Reading a binding surface, one mutation at a time

The surface our binder covers brings together a stretch of helix, some neighbouring loops and exposed parts of strands, with aromatic side chains lying close to charged ones. It belongs to a LytR/AlgR family response regulator transcription factor from Clostridium, and our sequence may be just one domain of that protein.

Here is the target: MYSILIVEDDSVQSTILKTMLESLDFQLNIYKATNELEALNILNKNNIDLFFMDIDLGSSSGLELAFKIRKDPKYEFSWIIFLTTHMQYITQAFKEIHCYDYILKPYDKNEVLDIH

And here is the starting design, a minibinder of 71 residues: GEEEVVEEMKEFVKEDFSELIKLVKEGKKVPGFTEDDRNIFKELILAPNDKQYVKAFRKVSRAYFKFLRAN

Backbone model:
């Protein structure tokens, strides 16, 4: 069983992503957060195997959240996938966060489901 | 703009991936690379335009992260 955290301030987009992930033949626990505080509260209570995060979370930043996640040794090598409209952070995301992928919205379903 | 993003990508590639790119260009084995991994690096080397360079950069970065994890 895999635990996934989706961090996205648009509940329609997070529900669409959740539905896509649930189409996989895996037993998943999917958590949803709309901002950094909610995400950190979930992390305090649960172990997360995979992160999907938008960079623009309105009042907070997914990139800053990713830096905080990486400070915990438990998550040093965890898969962080950015899903965002903002291209300008792509190099920083790979160089400094060591993200697994950086996917630009609007995205194709197989860009998400083709993760290994 | 987009040109600045691609230039930043090229600088990162030059700094961090240059040794791997050199080995791939020379046809030498890279320990732990599959044939798919080598083809991904070739795609970056041979990218004909910025759009294809960005697509290849994502794949190369992902392959590099997998390689580091397996280390």
């Amino acid at each position: 069983m895999y635990s996934i955290l989706i961090v996205e301030d648009d509940s329609v987009q997070s529900t669409i992503l959740k539905t896509m992930l649930e189409s996989l033949d895996f037993q998943l626990n999917i958590y949803k957060a709309t901002n950094e505080l909610e995400a950190l509260n979930i992390l305090n209570k649960n172990n997360i195997d995979l992160f999907f995060m938008d960079i623009d979370l309105g009042s907070s930043s997914g990139l800053e959240l990713a830096f905080k996640i990486r400070k915990d040794p438990k998550y040093e090598f965890s898969w962080i996938i950015f899903l965002t409209t903002h291209m300008q952070y792509i190099t920083q995301a790979f160089k400094e966060i060591h993200c697994y992928d950086y996917i630009l919205k609007p995205y194709d379903k197989n860009e998400v489901l083709d993760i290994h | 703009g987009e040109e600045e993003v691609v230039e930043e990508m090229k600088e990162f590639v030059k700094e961090d991936f240059s040794e791997l790119i050199k080995l791939v260009k020379e046809g030498k084995k890279v320990p732990g690379f599959t044939e798919d991994d080598r083809n991904i690096f070739k795609e970056l080397i041979l990218a004909p335009n910025d759009k294809q360079y960005v697509k290849a950069f994502r794949k190369v970065s992902r392959a590099y992260f997998k390689f580091l994890r397996a280390n």

Every structure and binding outcome you will meet is a computer prediction, and none is a measurement.

The binder starts with two helices on the target. Helix 1 runs past the target's M87, Q88, I90, T91 and K95, while helix 3 reaches from M87 across F94 and D101 to F77. A script picks the mutations, which are always in the binder, and each candidate is built on the best design so far and compared with it.

We begin with E to A at position 8, which seems, in the prediction, to hurt binding. The binder's E8 sits in helix 1 and rests against the target's T91. With alanine there, no reliable bound arrangement emerges, so we cannot read the new contacts. Perhaps a methyl group is too short to cover the threonine. We keep the starting design.

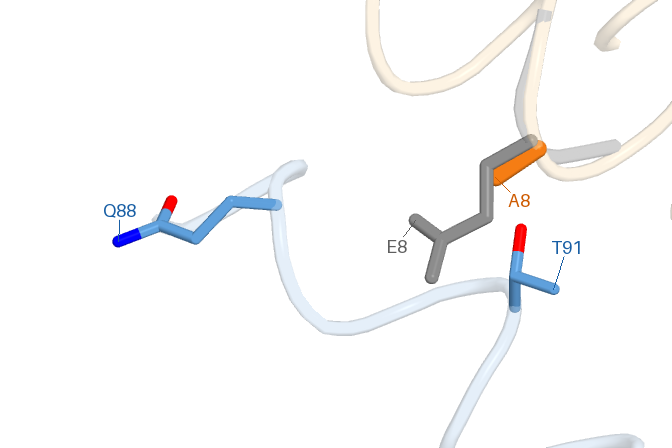
E to A at position 8, overlaid on the earlier design's pose near Q88 and T91, with the old side chain gray, the new one orange and the target's residues blue. The close-ups each come from a single predicted structure, whose polar contacts are dashed; the discussion ignores those that don't recur across predictions.

Now take E to G at position 2, where predicted binding is preserved. E2, at the beginning of helix 1, leans on the target's M87, and glycine makes no lasting contact at all. That touch appears dispensable, possibly because the binder's V5 and V54 also cover M87. A tie is not carried forward, so E2 stays.

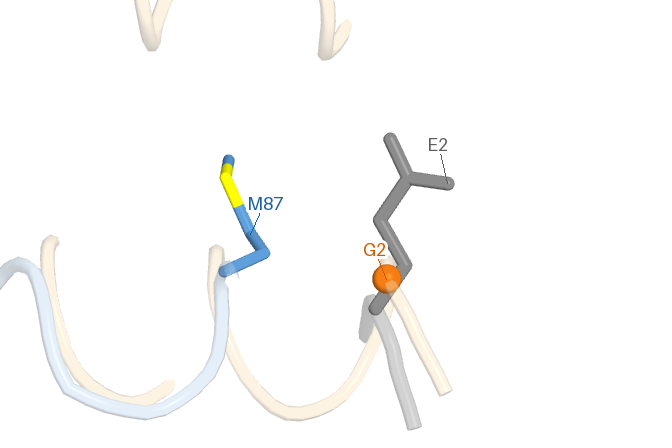
E to G at position 2, beside the target's M87.

With R to W at position 58, we get a worse predicted binder than the best design so far. Consider how much R58 does from helix 3. It lies against the target's F94, forms salt bridges with D101 and E111, and hydrogen bonds to the backbone of Y102. Tryptophan has neither the charge nor the flexible reach for that job, which may be why this candidate has no dependable pose. We keep arginine.

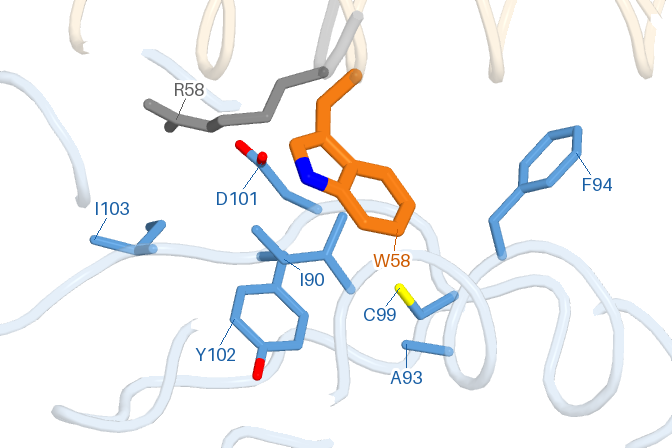
R to W at position 58, with target residues including F94, D101, Y102 and I103.

For R to K at position 62, the computed call is a gain. Both side chains, one turn further along helix 3, lie against the target's Y100 and D101 and form a salt bridge with D101. What is new is nearby, where the binder's F65 now reaches the target's W79. The slimmer lysine may let the helix settle differently while keeping the charge pair. K62 goes forward.

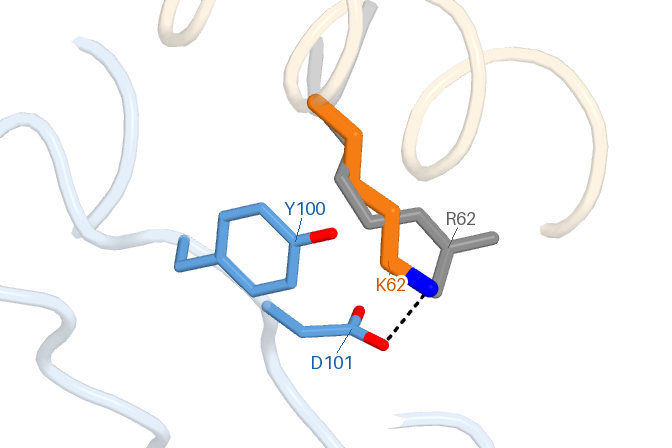
R to K at position 62, next to the target's Y100 and D101.

On this new background comes E to A at position 8 again, and it is predicted to weaken binding. This time we have a pose to inspect. Where glutamate rested on the target's T91, alanine hardly reaches it, supporting the idea that this position needs some length. E8 remains.

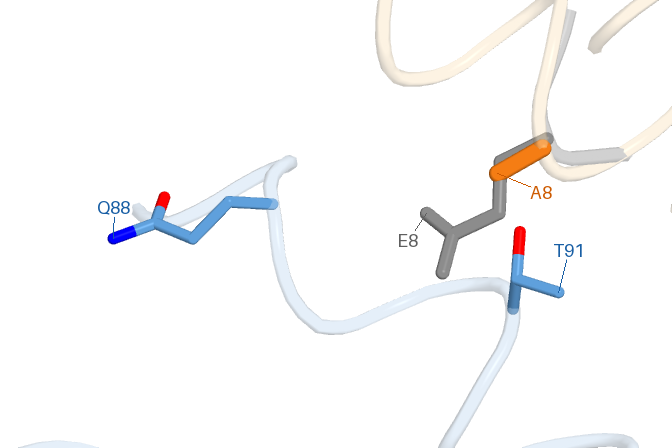
E to A at position 8, facing the target's Q88 and T91.

Next is I to consider in place of a ring: F to I at position 65, and modelled binding is diminished. F65, in helix 3, spans the target's F77, W79, H98 and Y100. Isoleucine keeps only H98 from that set and adds F94, while the binder's K66 loses Y100. The binder's V5 and F57 pick up contacts elsewhere, apparently without compensating. A broad, flat ring probably suits this aromatic patch better than a short branched chain, and we retain F65.

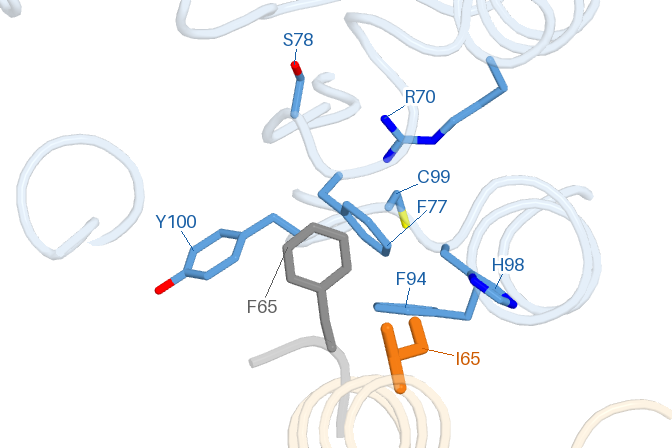
F to I at position 65, among target residues including F77, F94, H98 and Y100.

The candidate with S to N at position 61 is predicted to bind far better than the best design so far. Serine and asparagine both sit against the target's F94 from helix 3, and the only added contact is between the binder's F57 and the target's I90. Asparagine may fill the space more fully, but the contacts do not explain so large an effect. We adopt N61.

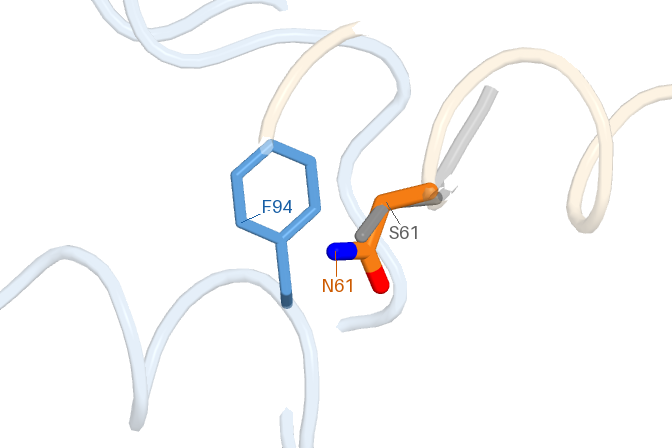
S to N at position 61, against the target's F94.

For M to Y at position 9, the prediction is a large loss. M9, in helix 1, touches the target's I90, and tyrosine reaches both I90 and F94. But look at its neighbours in the binder. E2 leaves M87, F12 leaves T91, and E8 trades its packing on T91 for a hydrogen bond. V5 gains I90, and N61 bonds to the backbone of C99. My reading is that the bulky ring shifts helix 1, at a cost those additions cannot repay. Methionine stays.

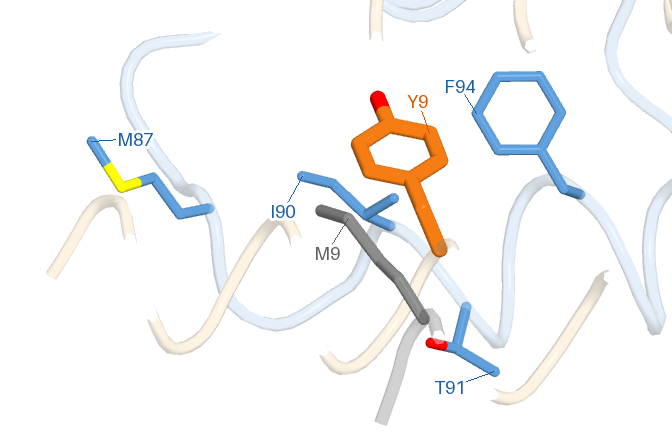
M to Y at position 9, with the target's M87, I90, T91 and F94.

Changing R to I at position 69 seems not to matter for predicted binding. Near the end of helix 3, both residues lie against the target's F77. Either can offer a hydrocarbon surface to that ring, so the charge is probably doing little here. We carry on with R69.

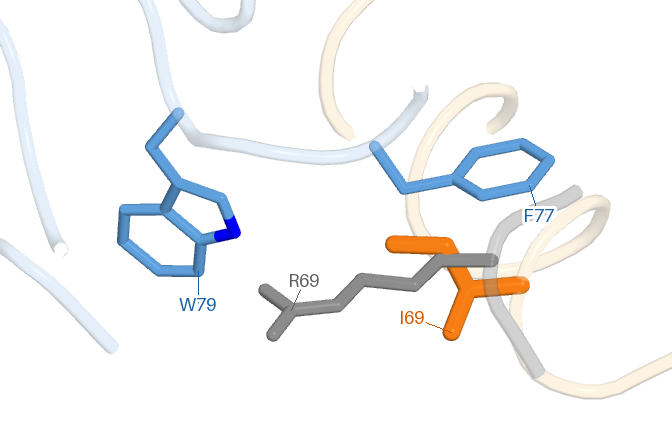
R to I at position 69, near the target's F77 and W79.

Now two mutations arrive together, E to Q at position 8 and K to L at position 62, and predicted binding is greatly diminished. Q8 only grazes the target's Q88 and T91, where glutamate sat against T91. L62 keeps Y100 but gives up D101 and its salt bridge, and the binder's F65 loses W79. The missing charge pair is a plausible cause, but both sites lose contact and we cannot divide the blame. Neither mutation is kept.

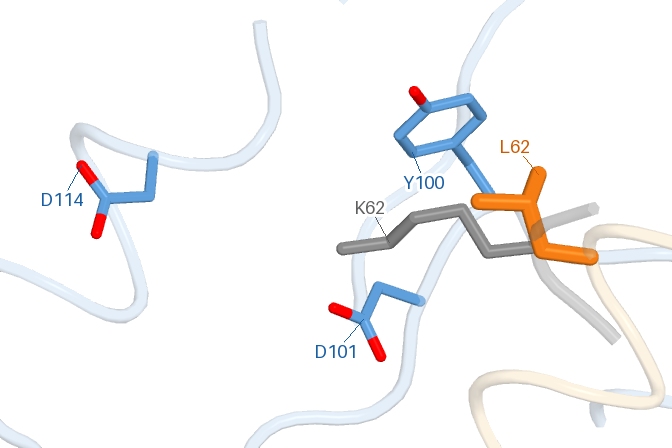
K to L at position 62, with the target's Y100, D101 and D114.

With F to M at position 57, we have a better predicted binder than the best design so far. F57, in helix 3, touches the target's I90 and F94, while methionine touches only F94, and the binder's R58 comes off F94 too. Meanwhile, N61 gains hydrogen bonds to the backbone of the target's C99 and Y100. A flexible chain in place of a rigid ring may let that asparagine meet its partners. M57 goes forward.

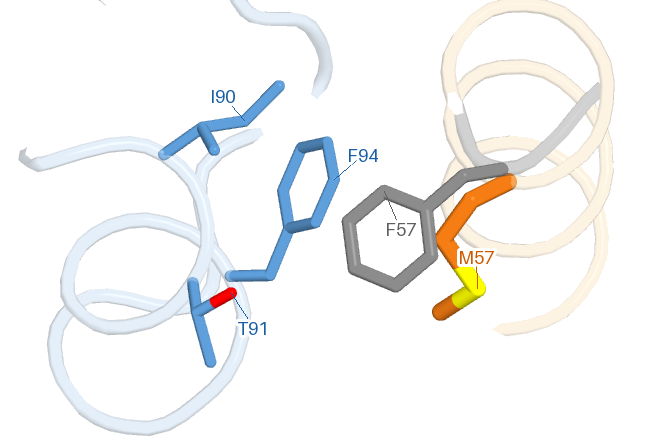
F to M at position 57, beside the target's I90, T91 and F94.

The computed call for L to F at position 68 is a loss. L68, late in helix 3, only brushes the target's F77, and phenylalanine makes proper contact with it. Yet the binder's F65 now loses F77, although it gains C99 and K66 hydrogen bonds to Y100. The new ring may be competing with F65 for the same partner. We stay with leucine.

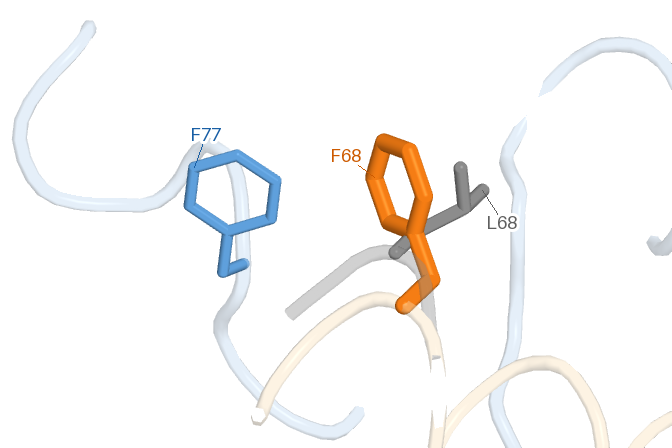
L to F at position 68, alongside the target's F77.

The pair M to L at position 9 and L to R at position 68 is predicted to help binding. L9 exchanges the target's I90 for F94 and makes a backbone hydrogen bond to T91. R68 lies against F77, which leucine scarcely reached, and F65 keeps its own hold there. The binder's R58 also gains I103, F65 gains C99, and K66 gains W79. Both helices may be seated more snugly, though we cannot credit either mutation alone. Both are carried forward.

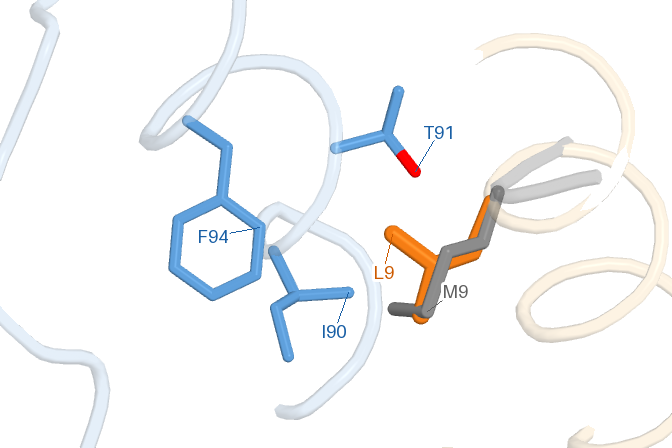
M to L at position 9, facing the target's I90, T91 and F94.

Take V to A at position 54 together with R to W at position 68, and expected binding falls sharply. V54, in helix 3, covers the target's M87, which alanine hardly touches. W68 keeps F77 and adds H98, and the binder's L9 gains packing on T91, but F65 loses F77 and K66 loses W79. A ring at 68 again coincides with F65 leaving F77, though the smaller side chain at 54 could matter as well. We keep V54 and R68.

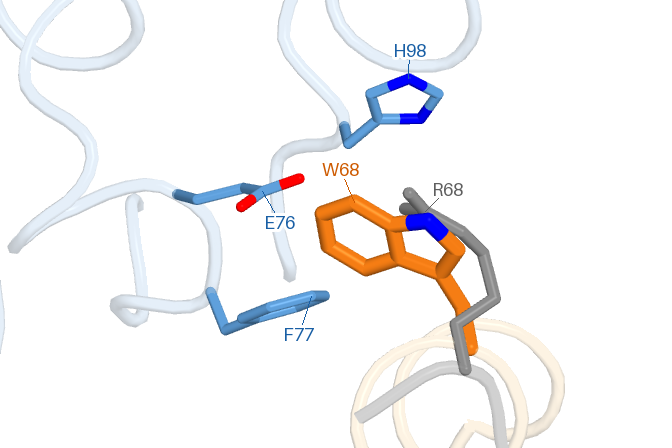
R to W at position 68, with the target's E76, F77 and H98.

The candidate combining K to E at position 62 and F to L at position 65 is predicted to bind far worse than the best design so far. No trustworthy pose is found. Glutamate would put a negative charge where lysine paired with the target's D101, and leucine removes the ring that spanned F77, W79, H98, C99 and Y100. Either could be damaging, and neither is retained.

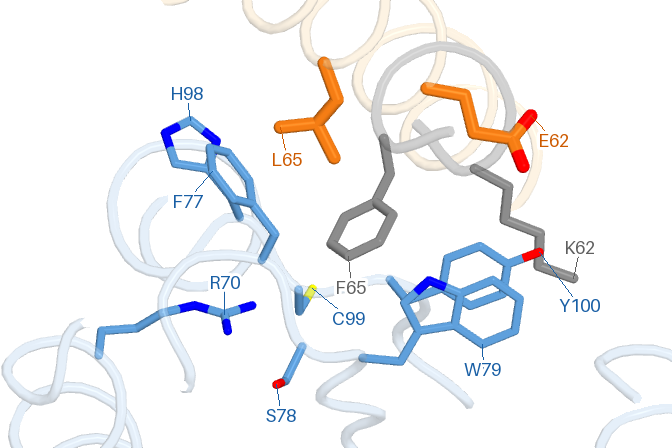
K to E at position 62 and F to L at position 65, with target residues including F77, W79, H98 and Y100.

For R to H at position 68, the predicted call is a loss. Arginine lay against the target's F77, whereas histidine makes only a glancing contact. The binder's F65 loses F77 as well, M57 loses F94, and E2 loses M87. Every ring tried at 68 has accompanied that loss at F65, suggesting that a flexible chain shares F77 more easily. R68 stays.

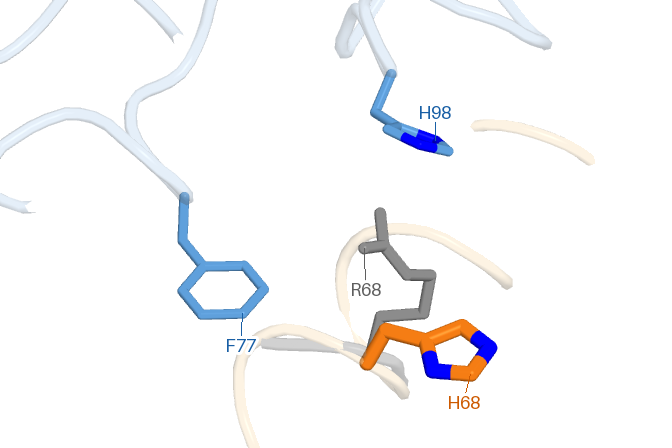
R to H at position 68, near the target's F77 and H98.

The overall best design therefore carries L9, M57, N61, K62 and R68. It is predicted to bind far better than the starting design, with a confidently modelled interface.

Here is its sequence: GEEEVVEELKEFVKEDFSELIKLVKEGKKVPGFTEDDRNIFKELILAPNDKQYVKAMRKVNKAYFKFRRAN

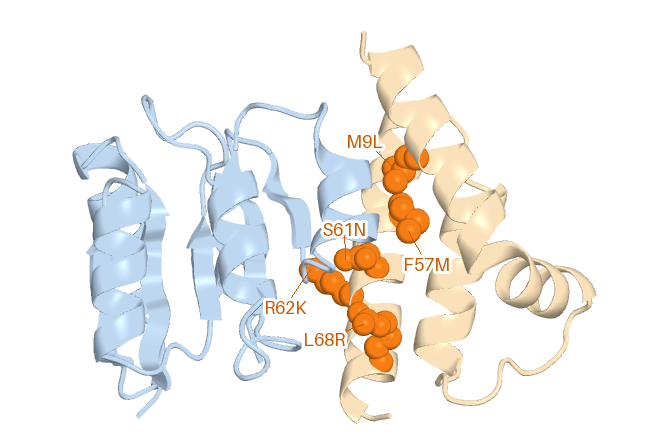
The whole final complex, with the target pale blue, the binder pale orange and the side chains that differ from the start as orange spheres.

So what does this target want? The predictions favor a binder whose helix 3 supplies positive charge at 58 and 62, with arginine reaching the target's D101 and E111, and lysine pairing with D101. They favor flexible methionine at 57 against F94, asparagine at 61 to bond with the backbone of C99 and Y100, and phenylalanine at 65 across the patch formed by F77, W79, H98 and Y100. Arginine at 68 fits beside that ring, though its gain came together with leucine at 9.

On helix 1, the predictions favor glutamate at 8 over T91 and a medium-sized hydrophobic residue at 9. The binder's V5 and V54 on M87, F12 on the target's helix and E15 paired with K95 complete the interface, but none was tested alone. Positions 2 and 69 tolerated the one change each received. What the predictions suggest avoiding is shortening 8, removing the positive charge at 58 or 62, shrinking 65, and putting rings at 9 or 68, where an added contact can come at the expense of those the neighbours already make.